# Nanobody mutations against an ABM domain-containing protein

The target is an ABM domain-containing protein from Rhodobacterales.

Target sequence: MSKHVAEIVTFKLADGVSPADFTALMQRTEGFVRAQDGFVTRQLSQSEDGSWTDYVVWKDMATAQKVAQEFMQQDFTPEVMAAIAPDSASMRHEEVLWQMAP

Starting nanobody, numbered sequentially along its chain: QVQLVESGGGLVRTGGSLRLSCAASGSDGHLPFWKWYRQAPGLQREWIATIPIFDLTTYASSVEGRFTGSRENEETVYLYLNNLEPEDTAVYYCEVYEAKEKRDYWGQGTQVTVSS

Here is the predicted structure of the unmutated complex.
Amino acid sequence: MSKHVAEIVTFKLADGVSPADFTALMQRTEGFVRAQDGFVTRQLSQSEDGSWTDYVVWKDMATAQKVAQEFMQQDFTPEVMAAIAPDSASMRHEEVLWQMAP
Amino acid sequence: QVQLVESGGGLVRTGGSLRLSCAASGSDGHLPFWKWYRQAPGLQREWIATIPIFDLTTYASSVEGRFTGSRENEETVYLYLNNLEPEDTAVYYCEVYEAKEKRDYWGQGTQVTVSS
């Protein structure tokens, strides 16, 4: 079995973007992400210092790569990129070794 | 009123290389999302690369491995064209999303011609 892959993006918001507006913007991506074969889970969080984390689990690395490519073609993507501060974003992938859910 | 100018096109032999540039001016906003397209004679405009605000450039399958897109700064992107083939002959255009006006701008294009 392929192991699940966590795709972890950390970033800051661009000037003038409120947390509420950004959350609503990212919710516009829900349909696209939910429709992906191999989507497992997603959460978006903010720390007290203003850093954000978009944490997505995919069934494998191939799915993560395919979805990243397709994401770049979506109508909402320019606005998402505009809401993120320049030079603040990083992405990494990690093998998920253990998960727990209710 | 963003203005985009593509440059760096020209005539090159099969197997050759070029670097295209796209430079923006007149922006007083954030330019976070760039694309490269091309249009060969008699064909529809073809998407070839997307350059987001972080280093995750994506490519059409027809150019992957041969073309490399990069962001120089907020106002300039490049497209490196390597191992060119006659089928790469086209006018190359850049597009940018301008965040303040929430609209796309296009350049006038730069011609790339690849001879046998």

All structures and binding effects here are computed rather than measured, so they may be mistaken.

## CDR2 and the neighboring loops

The binder's CDR2 residue Leu56 rests on target Met72 and Met91. Were the binder to carry L56F, how would it fare?

Likely better, so this becomes the reference, the best design so far and the basis for the next step. Phe56 meets target Ala68 and Met91, and binder Phe54 also reaches Met91. A broad ring probably covers this nonpolar patch more fully.

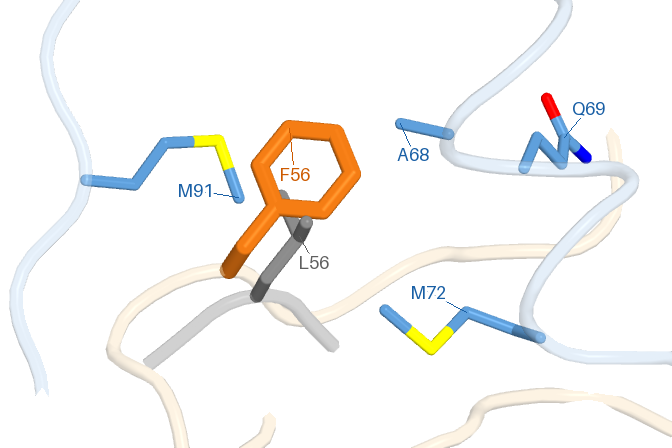
L56F, with the old side chain gray, the new one orange, and target Ala68, Met72 and Met91 blue. Throughout, dashed lines are the polar contacts of just the one model drawn; only those that persist from model to model count as bonds in the text.

Binder His30 touches target Ala82 and Pro86 and hydrogen-bonds to the Ile84 backbone. Binder Phe33 covers target Met72, Thr77, Pro78 and Met81, binder Ile53 meets target Met81 and Ile84, and binder Asp55 has no lasting contact. Does H30Y+F33L+I53V+D55N make binding tighter, looser or the same?

Tighter, by prediction, and all four carry forward. Tyr30 and Val53 keep their predecessors' contacts, Leu33 retains target Thr77 and Pro78, and Asn55 stays free. The contacts do not explain the gain, and no single mutation can be credited.

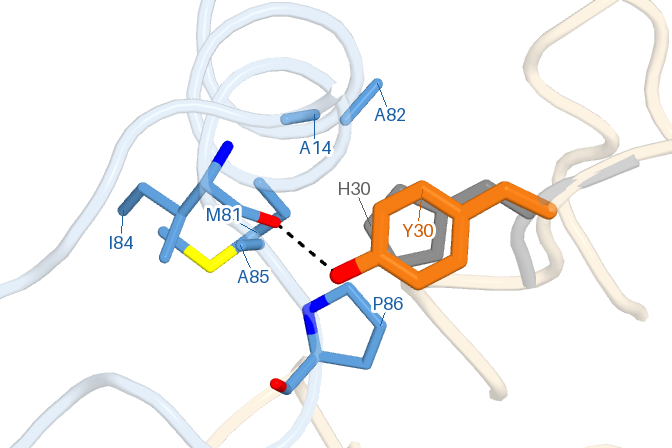
H30Y beside target Ala82, Ile84 and Pro86.

Binder Phe54 lies against target Met72, Met81 and Ala89. What does F54Y do to binding?

Nothing notable: predicted binding holds steady, and the reference keeps Phe54. Tyr54 additionally reaches target Val9 and Ile84. The cost of placing a hydroxyl among nonpolar groups may cancel the extra packing.

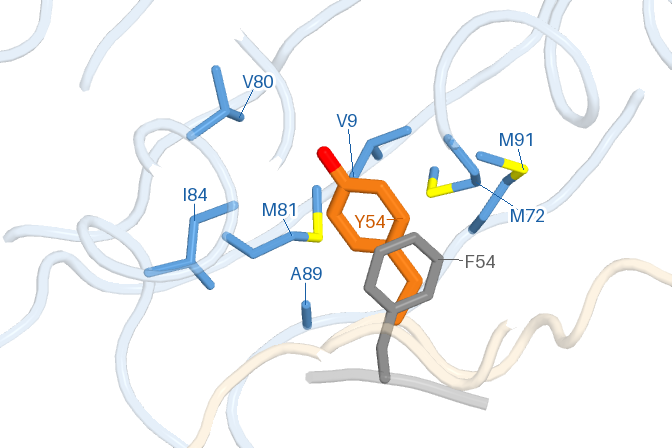
F54Y among target Val9, Met72, Met81, Ile84 and Ala89.

Binder Tyr30 engages target Ala82, Ile84 and Pro86, and Leu33 touches target Thr77 and Pro78. Binder Phe56 now covers target Ala68, Met72 and Met91, while Thr58 meets target Gln69 and Met72 and hydrogen-bonds to Gln73. Would I regret ordering Y30K+L33I+F56I+T58I?

Probably, as predicted binding gets far worse. Lys30 keeps only target Pro86, and Ile56 only target Met91. Ile33 shifts to target Met81, and Ile58 adds target Ala68 but loses its hydrogen bond. Giving up both rings and those hydrogen bonds plausibly outweighs new contacts elsewhere.

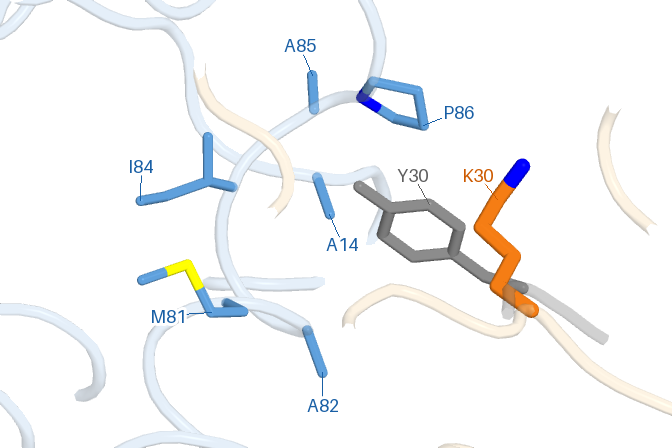
Y30K near target Ala82, Ile84 and Pro86.

Binder Phe54, Phe56 and Thr58 surround target Met72, while Tyr97 in CDR3 leans on target Pro78. How would F54Y+F56I+T58R+Y97G fare against the reference?

Likely far worse. The variant cannot be placed reliably on the target, so there are no contacts to explain the loss.

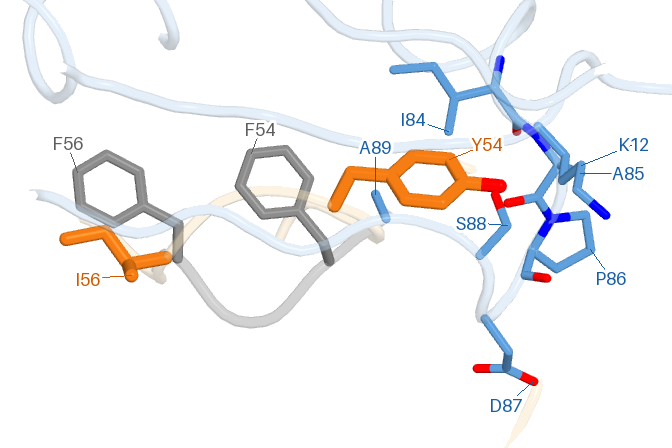
F54Y and F56I overlaid on the reference's pose, near target Ile84, Pro86, Asp87 and Ala89.

Binder Val53 touches target Met81 and Ile84, and Thr58 meets target Gln69, Met72 and Gln73. What is the verdict on V53A+T58V: tighter, looser or the same?

Tighter, as modelled, making this the new reference. Ala53 settles against target Pro86 and forms a backbone-to-backbone hydrogen bond with target Asp87. Val58 keeps the packing but not the bond to target Gln73. A smaller residue at 53 may let the loop approach more closely, though neither mutation is tested alone.

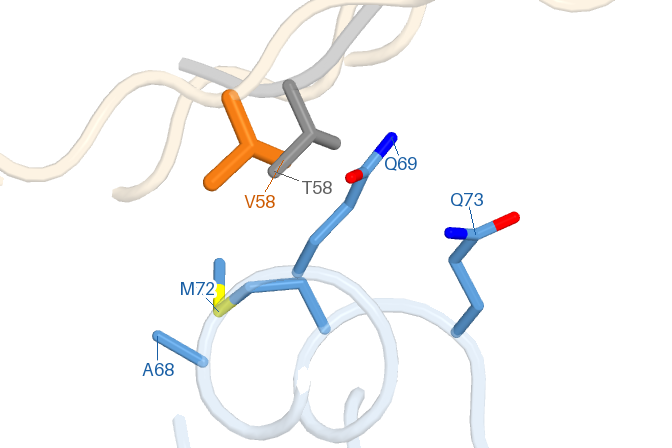
T58V facing target Gln69, Met72 and Gln73.

Binder Val58 sits on target Gln69 and Met72, while Asp104 in CDR3 has no steady partner on the target. What does V58T+D104W do to binding?

It is predicted to strengthen binding, and both mutations join the reference. Thr58 regains its hydrogen bond to target Gln73, and Trp104 reaches target Pro78. Aromatic rings pack well against proline, so either mutation could contribute.

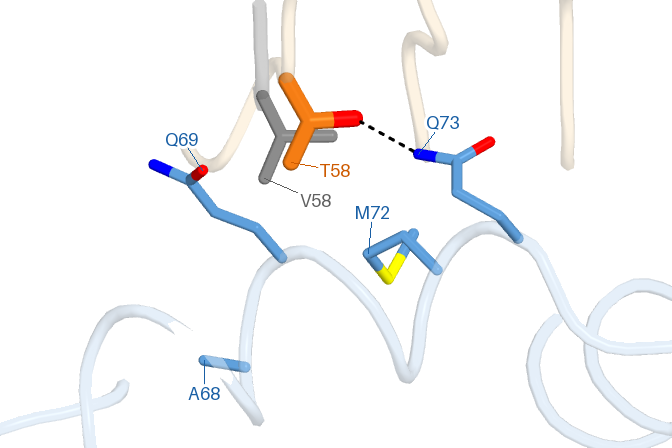
V58T facing target Gln69, Met72 and Gln73.

## Around the target's methionines

Binder Leu33 touches target Thr77 and Pro78, and Phe54 rests on target Met81 and Ala89. Is L33H+F54Y something I'd regret ordering?

Probably, because computed binding falls sharply. His33 meets target Pro78 and Met81, and Tyr54 adds target Val9, Met72 and Ile84. However, binder Ala53 loses its hydrogen bond to target Asp87, and binder Arg71 loses its salt bridge to the same residue, which may outweigh the added packing.

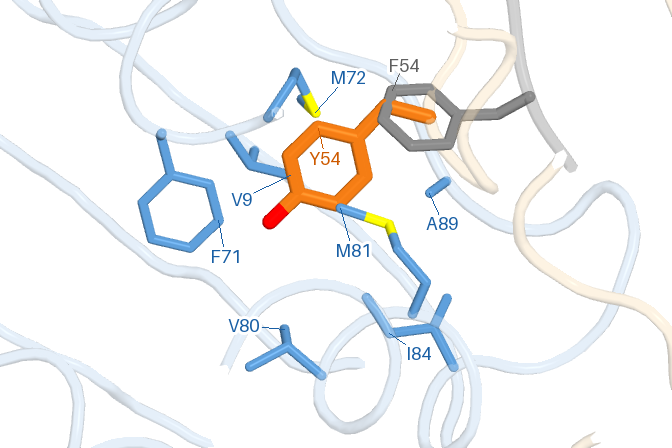
F54Y among target Val9, Met72, Met81 and Ile84.

Binder Thr50 touches target Met72 and hydrogen-bonds to Gln73, while Phe56 spans target Ala68, Met72 and Met91. How would a binder carrying T50V+F56M compare?

Likely worse than the reference. Val50 keeps target Met72, Met56 slides toward target Ala89, Ser90 and Met91, and binder positions 50 and 58 both lose their bonds to target Gln73. The missing hydroxyl or the missing ring could be responsible.

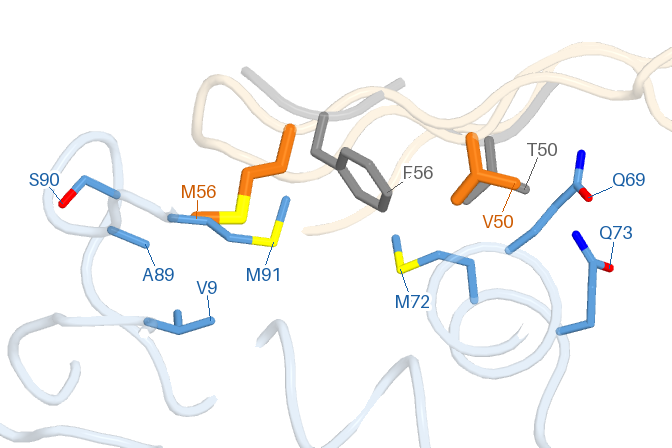
F56M and T50V with target Met72, Gln73, Ser90 and Met91.

Binder Phe54, now next to Ala53, contacts target Met81 and Ala89. Is binding tighter, looser or the same with F54Y alone?

Much looser, by prediction. Tyr54 touches the same residues, so the contacts offer no explanation. This mutation is neutral in the earlier design with Val53 and Asp104, suggesting that tolerance for the hydroxyl depends on how the loop sits.

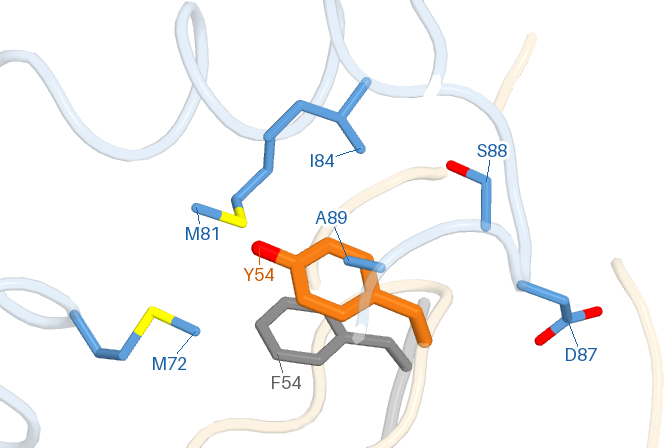
F54Y near target Met81, Asp87 and Ala89.

## The target helix around Pro78

Binder Pro32 in CDR1 lies on target Met81 and Ala82, and Tyr97 on target Pro78. What does P32L+Y97R do to binding?

It is expected to weaken binding greatly, and no dependable arrangement of the complex emerges. Losing proline's rigidity or bringing a charge to a nonpolar patch might be the cause, but both are conjecture.

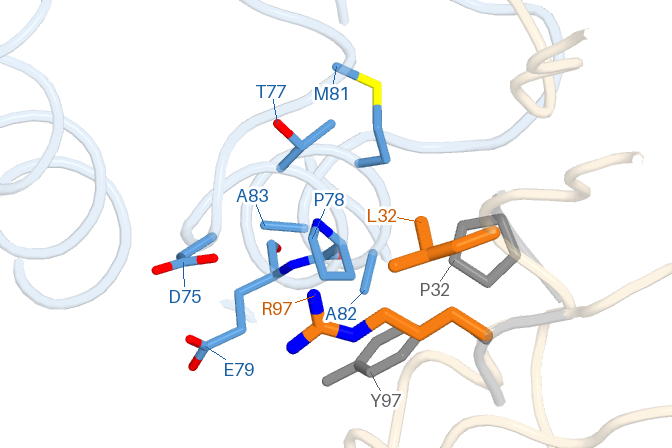
P32L and Y97R overlaid on the reference's pose, by target Pro78, Met81 and Ala82.

The ring of binder Tyr97 leans on target Pro78. Would I regret ordering Y97I?

Probably, as modelled binding is far worse. Ile97 still touches target Pro78, but binder Leu33 no longer does, and binder Ala53 leaves target Pro86. A new salt bridge from binder Lys102 to target Glu79 does not compensate. The flat ring may seat this helix in a way a branched side chain cannot.

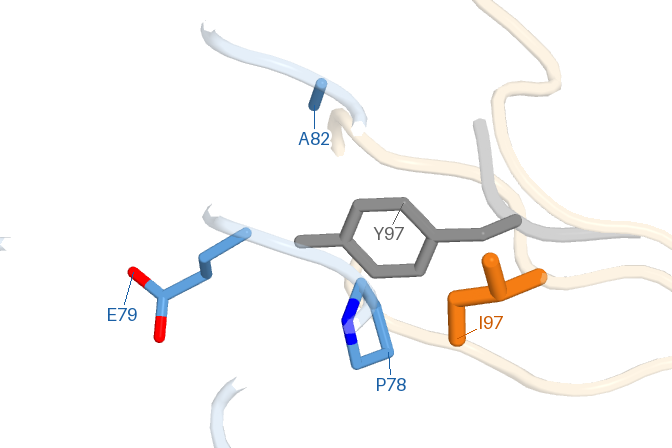
Y97I beside target Pro78, Glu79 and Ala82.

## The CDR1 and CDR2 contacts

Binder Tyr30 engages target Ala82, Ile84 and Pro86, and Phe54 meets target Met81 and Ala89. Binder Asn55 is free, and Thr58 hydrogen-bonds to target Gln73. How would Y30H+F54L+N55D+T58V fare?

Likely far worse than the reference. His30 and Leu54 preserve the old contacts and Asp55 stays free, but Val58 loses its hydrogen bond, and binder Ala53 lets go of target Pro86 and Asp87. CDR2 may be seated less well, though the cause is not isolated.

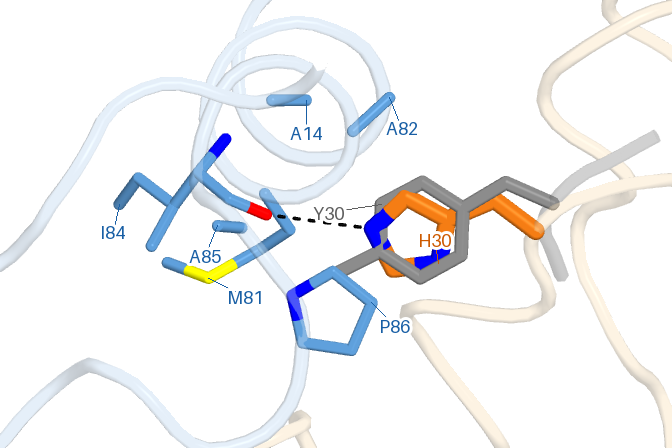
Y30H beside target Ala82, Ile84 and Pro86.

Binder Thr58 touches target Gln69 and Met72 while bonding to Gln73. What is the verdict on T58R: tighter, looser or the same?

Far looser, as computed. Arg58 keeps the packing, but target Gln73 loses its hydrogen bonds to binder positions 50 and 58 and its contact with framework Trp47. The long, charged side chain seems to disrupt a compact polar cluster.

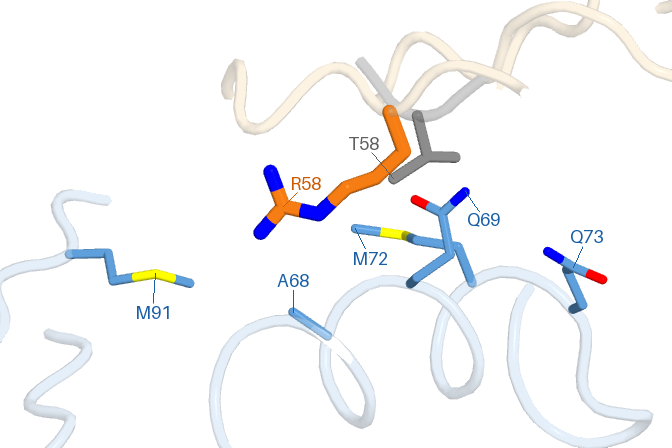
T58R facing target Gln69, Met72 and Gln73.

Binder Tyr30 rests on target Ala82 and Pro86 and bonds to the Ile84 backbone. What does Y30W do to binding?

It weakens predicted binding. Trp30 keeps the packing, but its hydrogen bond goes to the backbone of target Ala82 instead. The bulkier ring, with its differently placed donor, probably fits less well.

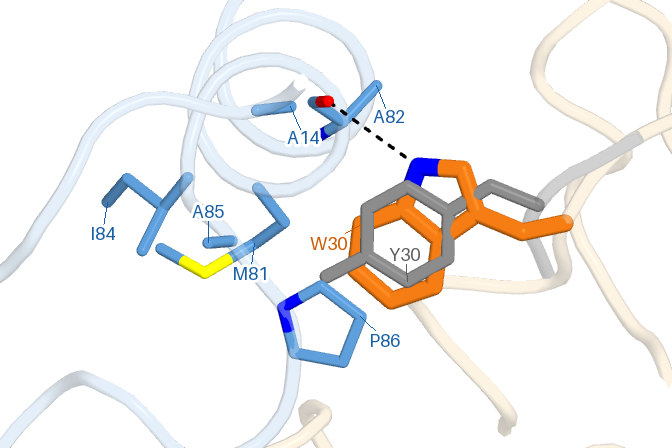
Y30W beside target Ala82, Ile84 and Pro86.

Binder Ala53 holds target Pro86 and Asp87, and Phe54 touches target Met81 and Ala89. Is A53V+F54T an order I'd regret?

Not really: predicted binding is about unchanged, and the reference stays. Val53 loses the backbone bond but touches target Met81, Ile84 and Pro86, while Thr54 meets target Met81, Ile84 and Ala89. Enlarging one side chain may offset shrinking its neighbor.

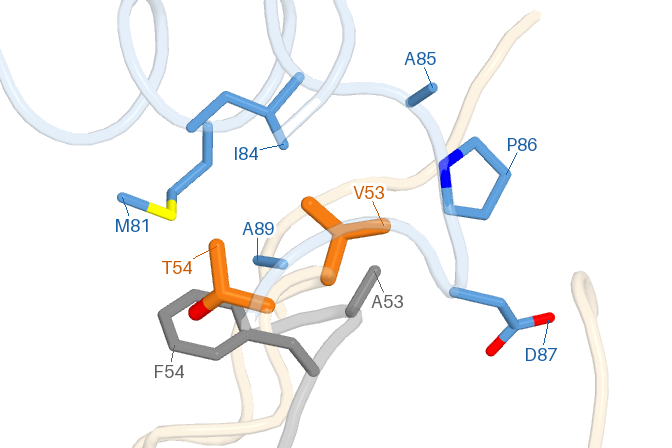
A53V and F54T with target Met81, Ile84, Pro86 and Ala89.

Binder Phe56 covers target Ala68, Met72 and Met91. Were the binder to carry F56G, how would it fare?

Likely far worse than the reference. Gly56 only grazes the two methionines, and binder Ala53 and Thr58 lose their hydrogen bonds to the target. Removing the ring probably leaves a gap and loosens the loop.

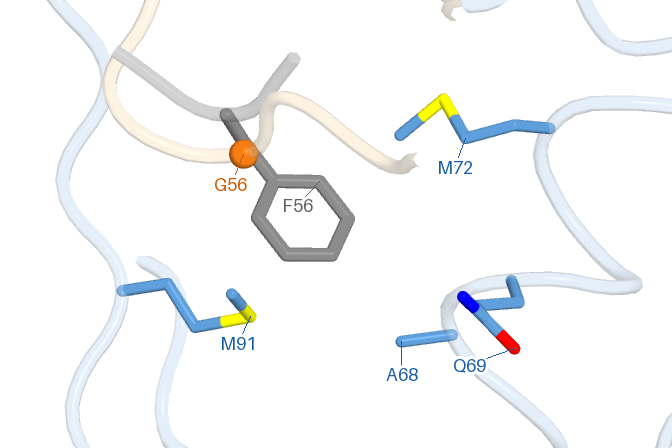
F56G opposite target Ala68, Met72 and Met91.

Binder Tyr30 engages target Ala82, Ile84 and Pro86, and Thr50 touches target Met72 and bonds to Gln73. Does Y30N+T50F bind more tightly, more loosely or the same?

Much more loosely, by prediction. Asn30 scarcely reaches target Ala82, and Phe50 presses on target Met72 and Gln73 without a hydrogen bond. One side chain may be too short and the other too bulky, but their effects cannot be separated.

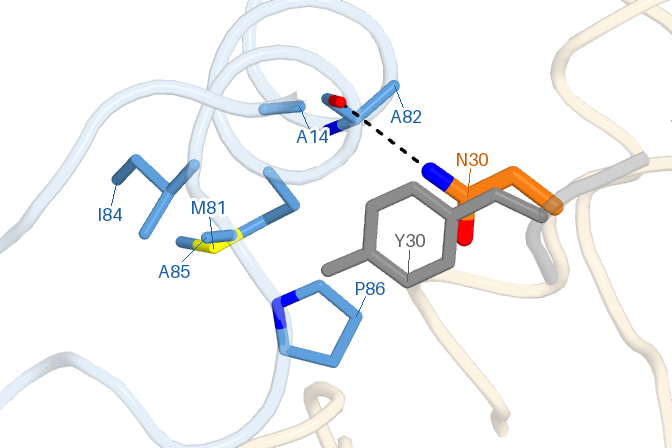
Y30N near target Ala82, Ile84 and Pro86.

Binder Phe56 spans target Ala68, Met72 and Met91, and Ala99 in CDR3 just brushes target Ala82. What does F56M+A99G do to binding?

It is predicted to weaken binding greatly. Met56 touches only target Ser90 and Met91, while Gly99 remains marginal. The lost ring is a plausible cause, although glycine could also make CDR3 too flexible.

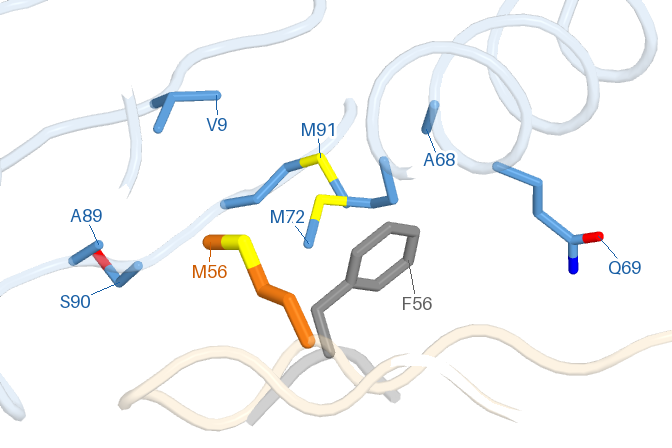
F56M among target Ala68, Met72, Ser90 and Met91.

## The whole interface

The best design is the reference established by V58T+D104W. It differs from the start by H30Y+F33L+I53A+D55N+L56F+D104W and is predicted to bind far better.

Final sequence: QVQLVESGGGLVRTGGSLRLSCAASGSDGYLPLWKWYRQAPGLQREWIATIPAFNFTTYASSVEGRFTGSRENEETVYLYLNNLEPEDTAVYYCEVYEAKEKRWYWGQGTQVTVSS

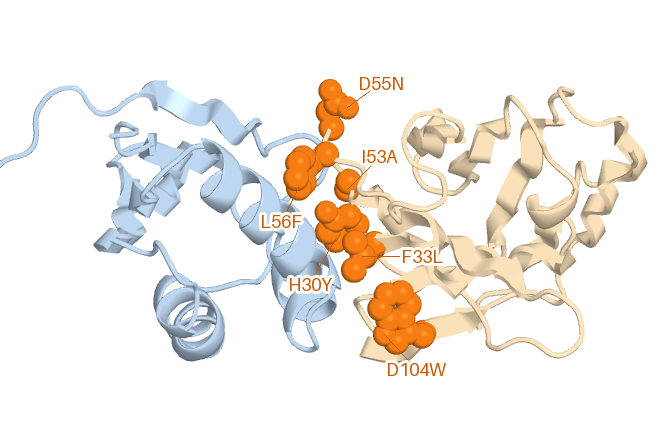
The final complex, with the target pale blue, the binder pale orange and the side chains that differ from the start as orange spheres.

The predictions favor aromatic rings on this target's nonpolar patches: binder Phe56 over target Ala68, Met72 and Met91, Tyr97 on target Pro78, and Tyr30 against target Ala82 and Pro86, with a hydrogen bond to the Ile84 backbone. Single mutations support each. Binder Pro32, Leu33 and Trp104 also line the helix bearing Pro78, though they are tested only in combinations.

Between the rings, the predictions favor small side chains. Binder Thr50 and Thr58 hydrogen-bond to target Gln73, and Ala53 pairs its backbone with target Asp87. Alongside Ala53, phenylalanine is preferred at binder position 54, although Val53 with Thr54 does about as well.

They argue against removing the rings at binder positions 56 and 97, and against tryptophan at 30, arginine at 58 or tyrosine at 54 next to Ala53. Extra contacts alone do not guarantee better predicted binding, especially when they come at the cost of the hydrogen bonds to target Gln73 or Asp87.